# Minibinder design against a Tsukamurella DUF4333 domain-containing protein

Target sequence: MGASTSEVSKEELESRSSEILAKEVGVTPDSVVCDGPLKAEIGGSQRCVINKGGGSIGMTATITNVQVDEAKWDVKVDDIPAGK

Starting binder sequence: GEEELEARINMYMKKFLEMLREEIEKRGIKVSEKQWHKIRIAAILFFFDAMEENREIFRSSDEDSEEIRRIFRELIRKVLRFVRKLLKKEEEQ

Modelled complex:
Amino acid sequence: MGASTSEVSKEELESRSSEILAKEVGVTPDSVVCDGPLKAEIGGSQRCVINKGGGSIGMTATITNVQVDEAKWDVKVDDIPAGK
Amino acid sequence: GEEELEARINMYMKKFLEMLREEIEKRGIKVSEKQWHKIRIAAILFFFDAMEENREIFRSSDEDSEEIRRIFRELIRKVLRFVRKLLKKEEEQ
């Protein structure tokens, strides 16, 4: 019941994943578009697409830590572009 | 069409990433698996920008064209600047 986050909204997932990518690589994507929200439980995952310039590549966000009001996730970028 | 362009872009991206990895090894730059993950992501994003800036060349050129090779050399320089920043940042930690 409380105000605890049971999931990360699609919009928050997209925004914070873009920030994670920008921080890690120093380049901000044009956008990150996810298939939906991300369930806030260890190992919960969601598929997203990273868009930049003339290309796109997929990524998976996977929950690694869950606090009462905050979840953290890893971003794993696909080996091949998502447009397949 | 779009499917053919997508396939060409994927082919060029794979060739670029292979060349980048080889260049890093040739220069004796030591990178961990985790560092390579970050470098690969940055390289892909730089590649996508270069592709947008050079759309006609990527659509029409043969993979062995001097224009493509020149673009790849410029991309490698950009990525190597990122690599140096990454290694410097992690050395300070």

All structures and binding effects described here were computed, and none was measured.

## The target's C-terminal loop and the V25–V27 patch

The first variant combined K14->R in binder helix 1 with A42->L in helix 2. K14 had rested against I80 in the target's C-terminal loop, and A42 against V25 on a target helix. Once both mutations were made, the binder was predicted to grip the target more tightly than the starting design. R14 kept I80, reached target A82 and hydrogen-bonded to the backbone of P81, while L42 covered both V25 and V27. The added hydrogen bond and the fuller hydrophobic cover may each have helped. This variant became the parent.

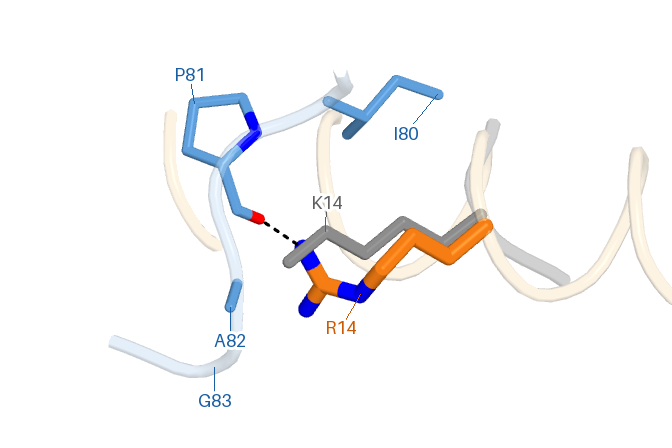
K14->R beside target I80, P81, A82 and G83, with the old side chain in gray, the new one in orange and the target's residues in blue. These views use one predicted model apiece and draw its polar contacts as dashes; some don't hold up in repeat predictions, and the text doesn't count them.

F46->Y and M51->L came next, both in helix 2, where F46 had touched target V27 and M51 the loop residue G54. In our computational screen, the pair was predicted to strengthen binding. Both new residues kept the same partners, and binder I41 gained a contact with target L21. A subtly better fit is plausible, though the contacts did not single out either mutation. Both were carried into the new parent.

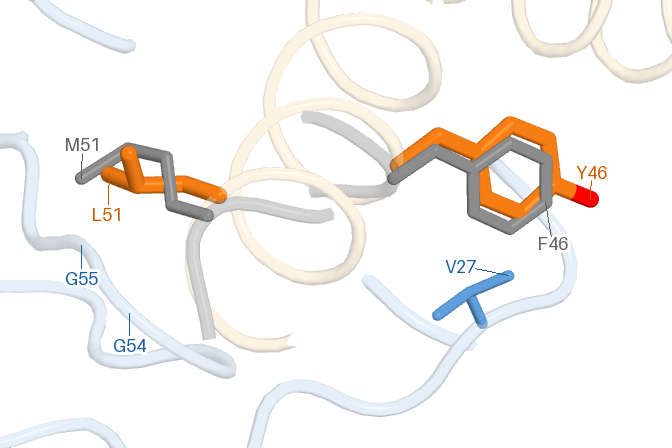
F46->Y and M51->L with target V27, G54 and G55.

L17->E in helix 1 was paired with L45->F in helix 2. L17 had lain against target I80, and L45 against V27 and K52. With these mutations, the predicted hold on the target was about unchanged, and the parent was kept. E17 still touched I80, and F45 spread over target V25, V27, P29, I50 and K52. However, binder Y46 and D49 lost packing contacts, so the ring may have gained ground at its neighbors' expense.

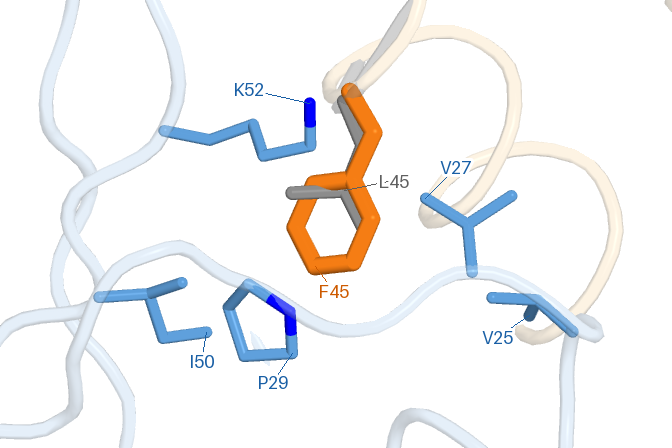
L45->F among target V25, V27, P29, I50 and K52.

L42->R and L45->G replaced the leucines that covered target V25 and V27, the latter also touching K52. Once they were made, the modelled grip was far looser than the parent's. Both new residues only grazed the target, the binder shifted position, and helix 1 lost contacts with target I80 and P81. A charged side chain and a bare backbone were probably poor substitutes for leucines over exposed valines.

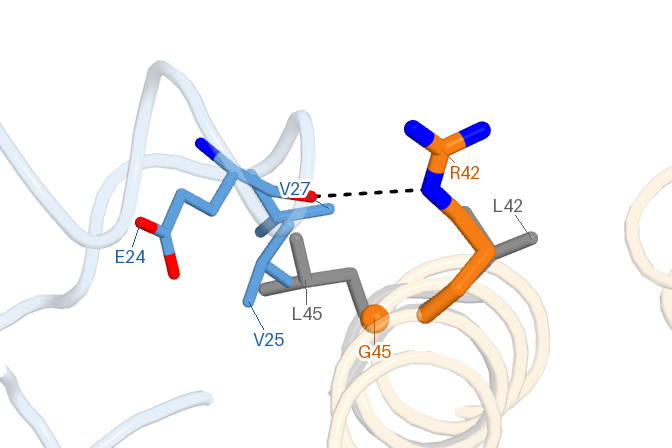
L42->R and L45->G near target E24, V25 and V27, with the old binder laid onto the new pose.

The next variant carried R14->M and, in helix 3, F82->I. R14 had held target I80, P81 and A82, and F82 had leaned on V25. The computational screen predicted weaker binding. M14 made no lasting contact, and I82 only brushed target V25 and G26. Methionine cannot supply arginine's side-chain hydrogen bond and isoleucine has less reach than phenylalanine, so either could have contributed.

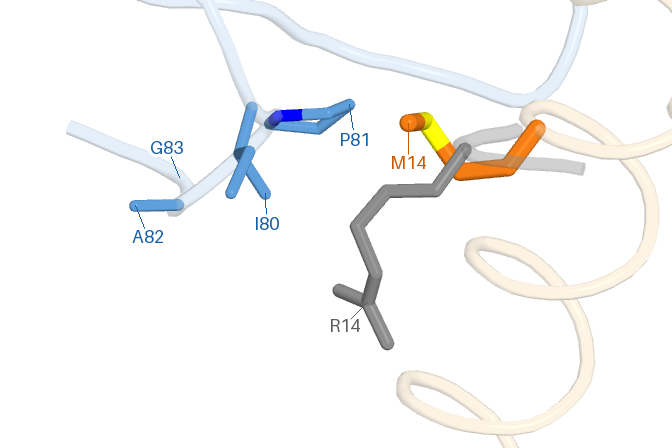
R14->M beside target I80, P81, A82 and G83.

## The K52–G54 turn and the length of helix 2

D49->N and E52->D altered two acidic residues of helix 2. D49 had formed a salt bridge with target K52, and binder E52 had touched target G53. With this pair, the predicted hold loosened. Both new residues stayed against their partners, but neutral N49 could not form the salt bridge. That loss is a likely cause, though shortening residue 52 may also have mattered. A new salt bridge from binder K38 to target E24 did not make up the difference.

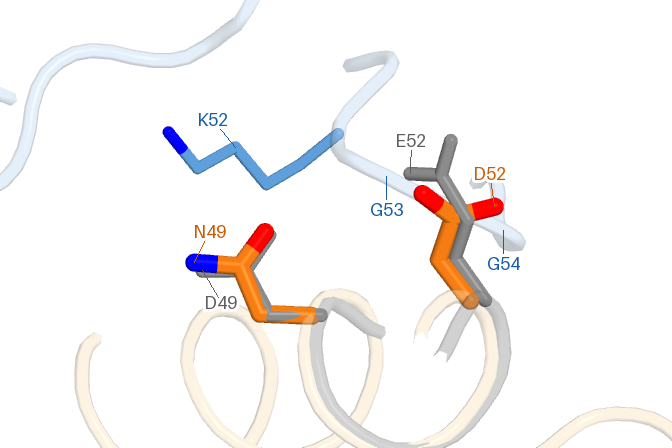
D49->N and E52->D at target K52, G53 and G54.

K38->Y and Y46->W put larger aromatic side chains on helix 2. K38 had only skimmed target E24 and V25, while Y46 had rested on V27. Once both were in place, the binder was expected to grip more loosely than the parent. Y38 settled on V25, but W46 hardly met V27, and binder I41 and F82 lost target L21 and V25, respectively. The added bulk may have disturbed the existing packing.

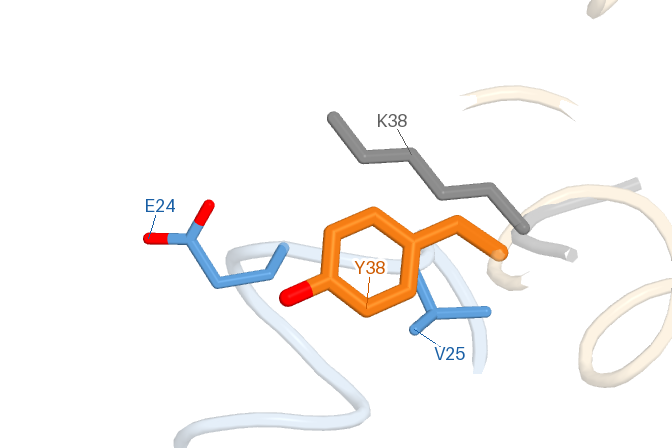
K38->Y next to target E24 and V25.

R40->S was combined with L45->M. Binder R40 had hydrogen-bonded to the backbone of target V77 and D78 and formed a salt bridge with D79, while L45 had touched V27 and K52. In our screen, this variant was predicted to weaken binding. M45 kept those partners and added target L21 and P29, but S40 had no stable contact. Serine was probably too short to replace arginine's polar network, a loss that broader packing did not offset.

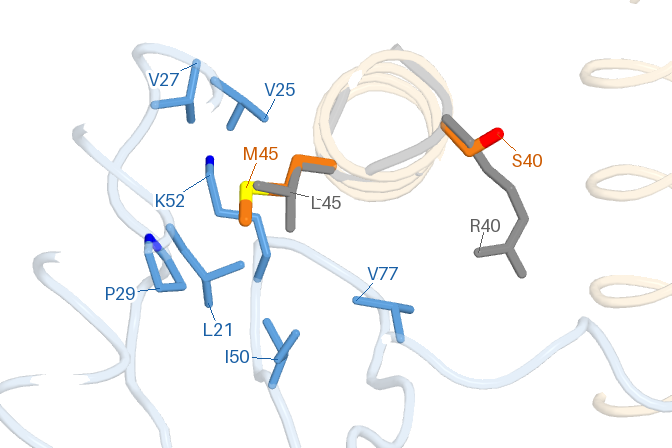
R40->S and L45->M with target L21, V25, V27, P29, I50, K52 and V77.

N10->Q in helix 1 came with D49->L. N10 had lain against target I80 and P81, and D49 had paired with the charge of K52. With these mutations, the computed hold loosened. Q10 retained only P81, L49 touched K52 without a salt bridge, and binder Y46 lost target V27. As with N49, the result was consistent with a preference for an acid opposite the target's lysine, although the other mutation could have shared the cost.

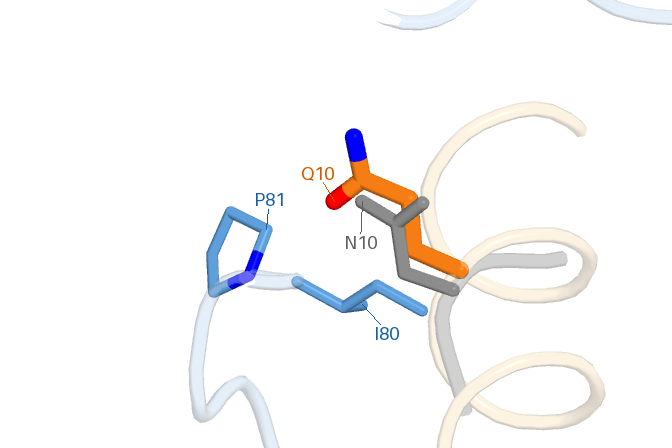
N10->Q beside target I80 and P81.

I44->M and L51->P changed helix 2 where I44 met target I57 and I80 and L51 met G54. Once they were made, the predicted grip was much looser than the parent's. M44 kept both partners, whereas P51 made no steady contact and neighboring binder E52 came off target G53. Proline lacks the backbone NH that a helix needs, so distortion of this end of helix 2 is a reasonable explanation.

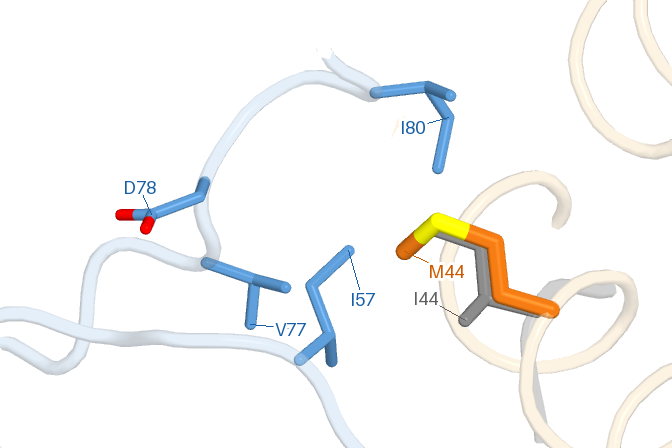
I44->M with target I57, V77, D78 and I80.

## The G55–I57 strand and the edges of the site

F48->M was tried with E52->D. Binder F48 had lain across target K52, G55, S56 and I57, with a backbone-to-backbone hydrogen bond to G54, and binder E52 had touched G53. The screen predicted that the pair would weaken binding. M48 kept all those contacts and D52 added a hydrogen bond to the G54 backbone, so the contacts did not explain the result. A flat ring may suit this glycine-rich surface better than a flexible chain, but E52->D had also appeared in an earlier weakened variant.

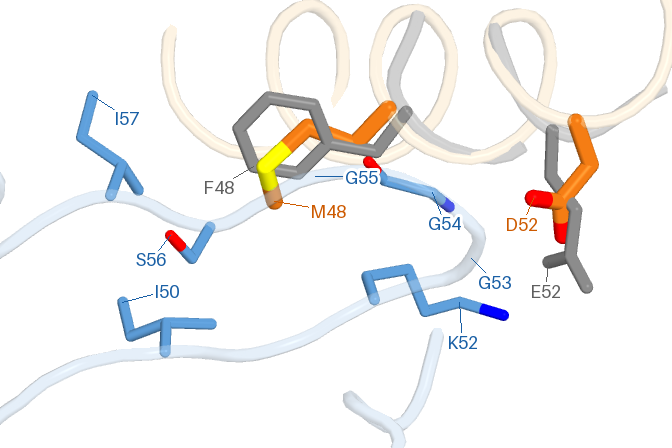
F48->M and E52->D along target I50 and K52 through I57.

R14->M returned alongside F48->S, changing the binder residues that held target I80–A82 and the stretch around G55. With both mutations, the modelled hold loosened greatly. M14 touched only I80, and binder N10, M13 and L17 all lost that residue. S48 kept the backbone bond to G54 and contact with K52 and G55, but no longer reached S56 or I57. Weakening two separate parts of the interface at once probably accounted for the size of the drop.

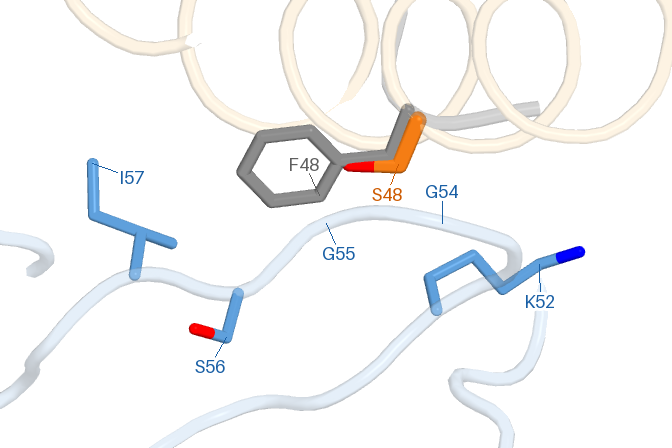
F48->S against target K52, G54, G55, S56 and I57.

N10->R and E52->Q fell at opposite edges of the site, where N10 had touched target I80 and P81 and binder E52 had touched G53. Once they were made, the binder was predicted to grip about as tightly as the parent, which stayed in place. Both new residues kept the same partners. This suggested that position 10 had room for a long side chain and that position 52 did not need a charge.

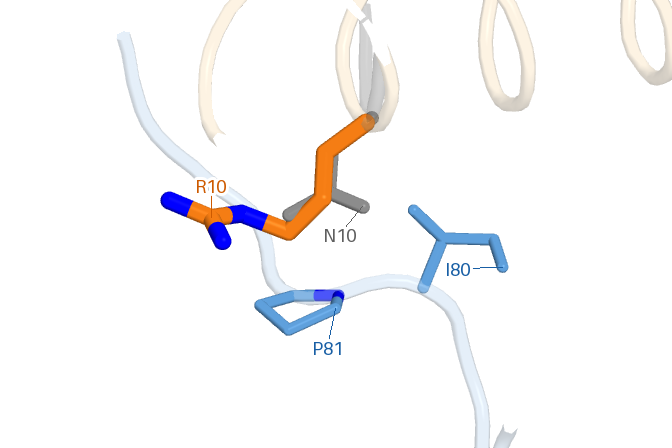
N10->R beside target I80 and P81.

M13->L in helix 1 was paired with E52->N. The original residues had touched target I80 and G53, respectively. In our computational screen, binding was predicted to remain essentially the same, and the parent was retained. L13 still met I80, and N52 touched both G53 and G54. Leucine apparently supplied similar hydrophobic contact, and a neutral amide again seemed acceptable at binder position 52.

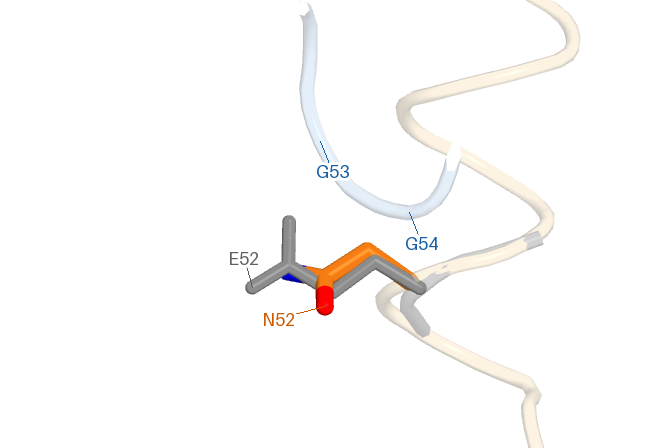
E52->N at target G53 and G54.

I41->M and L51->W changed helix 2 where I41 nestled among target L21, V25 and V77 and L51 rested on G54. With this pair, the predicted hold became far looser. M41 lost L21, W51 found no stable contact, and the backbone bond from binder F48 to target G54 disappeared. Tryptophan may have been too bulky to sit by the turn, and methionine may have fitted the hydrophobic pocket less well than branched isoleucine.

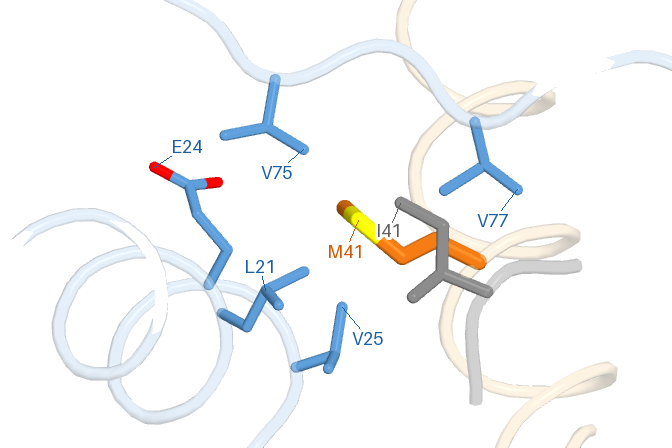
I41->M among target L21, E24, V25, V75 and V77.

M13->L appeared again, now with R55->E in helix 2. M13 had touched target I80, while binder R55 had only grazed G54. Once both were made, the expected grip was about equal to the parent's, and neither was carried forward. L13 kept I80, and E55 made no persistent contact. Reversing the charge probably mattered little because position 55 lay at the fringe of the interface.

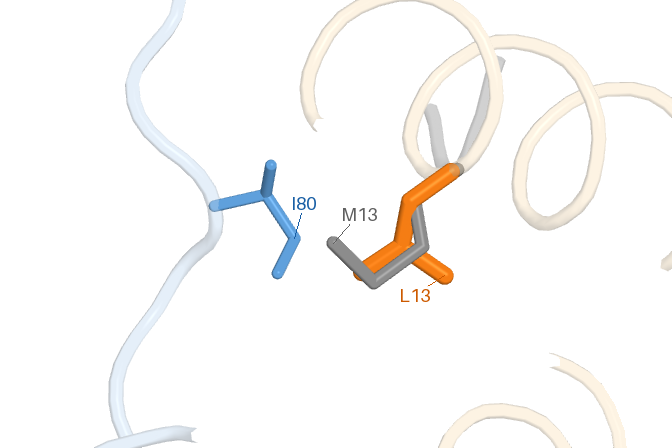
M13->L against target I80.

Y46->L and F48->S removed two rings from helix 2, one resting on target V27 and the other spanning K52 and G55–I57. The screen predicted weaker binding. L46 scarcely reached V27, and S48 kept only K52 and the backbone bond to G54. As in the earlier S48 variant, that bond appeared insufficient without a large side chain covering the strand, though the loss at V27 may have contributed.

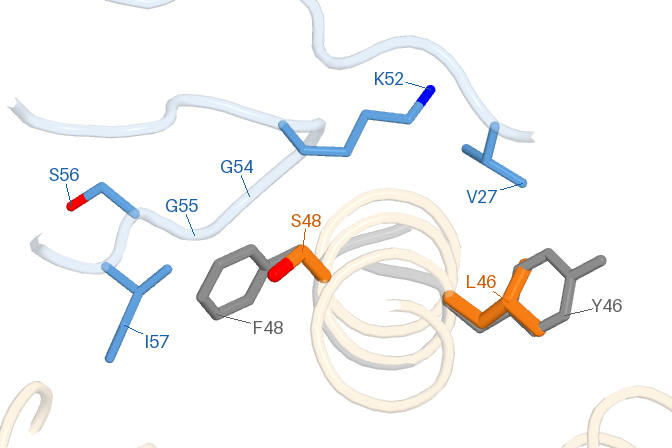
Y46->L and F48->S with target V27, K52, G54, G55, S56 and I57.

R40->Q and F48->I changed the binder's polar link to target V77–D79 and the ring lying over K52 and G55–I57. With these mutations, the predicted hold loosened drastically. No reliable bound arrangement emerged, so new contacts could not be assigned. Glutamine lacks arginine's charge and isoleucine lacks a flat face, and losing both features may have left helix 2 poorly anchored.

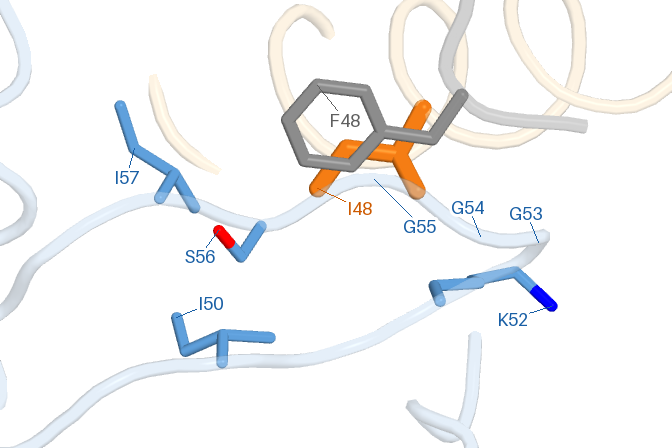
F48->I with target I50 and K52 through I57.

## What the target favors

The best design was the second variant, carrying K14->R, A42->L, F46->Y and M51->L. It was predicted to bind far better than the starting design, with a confidently modelled interface.

Final binder sequence: GEEELEARINMYMRKFLEMLREEIEKRGIKVSEKQWHKIRILAILYFFDALEENREIFRSSDEDSEEIRRIFRELIRKVLRFVRKLLKKEEEQ

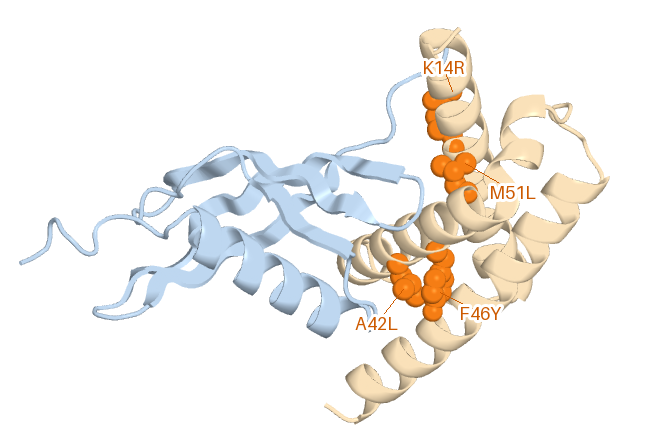
The whole final complex, with the target in pale blue, the binder in pale orange and the side chains that differ from the start as orange spheres.

Because mutations came in pairs, the preferences at individual positions remain inferences. The predictions favor a hydrophobic face on binder helix 2: isoleucine at 41 against target L21, V25 and V77, leucine at 42 over V25 and V27, and a sizeable nonpolar residue at 45. In the best design, binder I44 bridged target I57 and I80, while Y46 and F82 completed the cover of the valines. At the target's turn and following strand, the predictions favor phenylalanine at binder position 48 and leucine at 51.

Around this core, they favor arginine at binder position 40 for target V77–D79, arginine at 14 for the P81 backbone, and aspartate at 49 opposite target K52. Binder positions 10, 13, 17 and 55 tolerated some change, and 52 accepted amides, although both variants with aspartate there were predicted to bind more weakly.

The predictions argue against removing those arginines or the acid at 49, replacing the ring at 48, putting a charge at 42 together with glycine at 45, and placing proline or tryptophan at 51. Extra contacts were often not enough to improve predicted binding when existing ones were lost.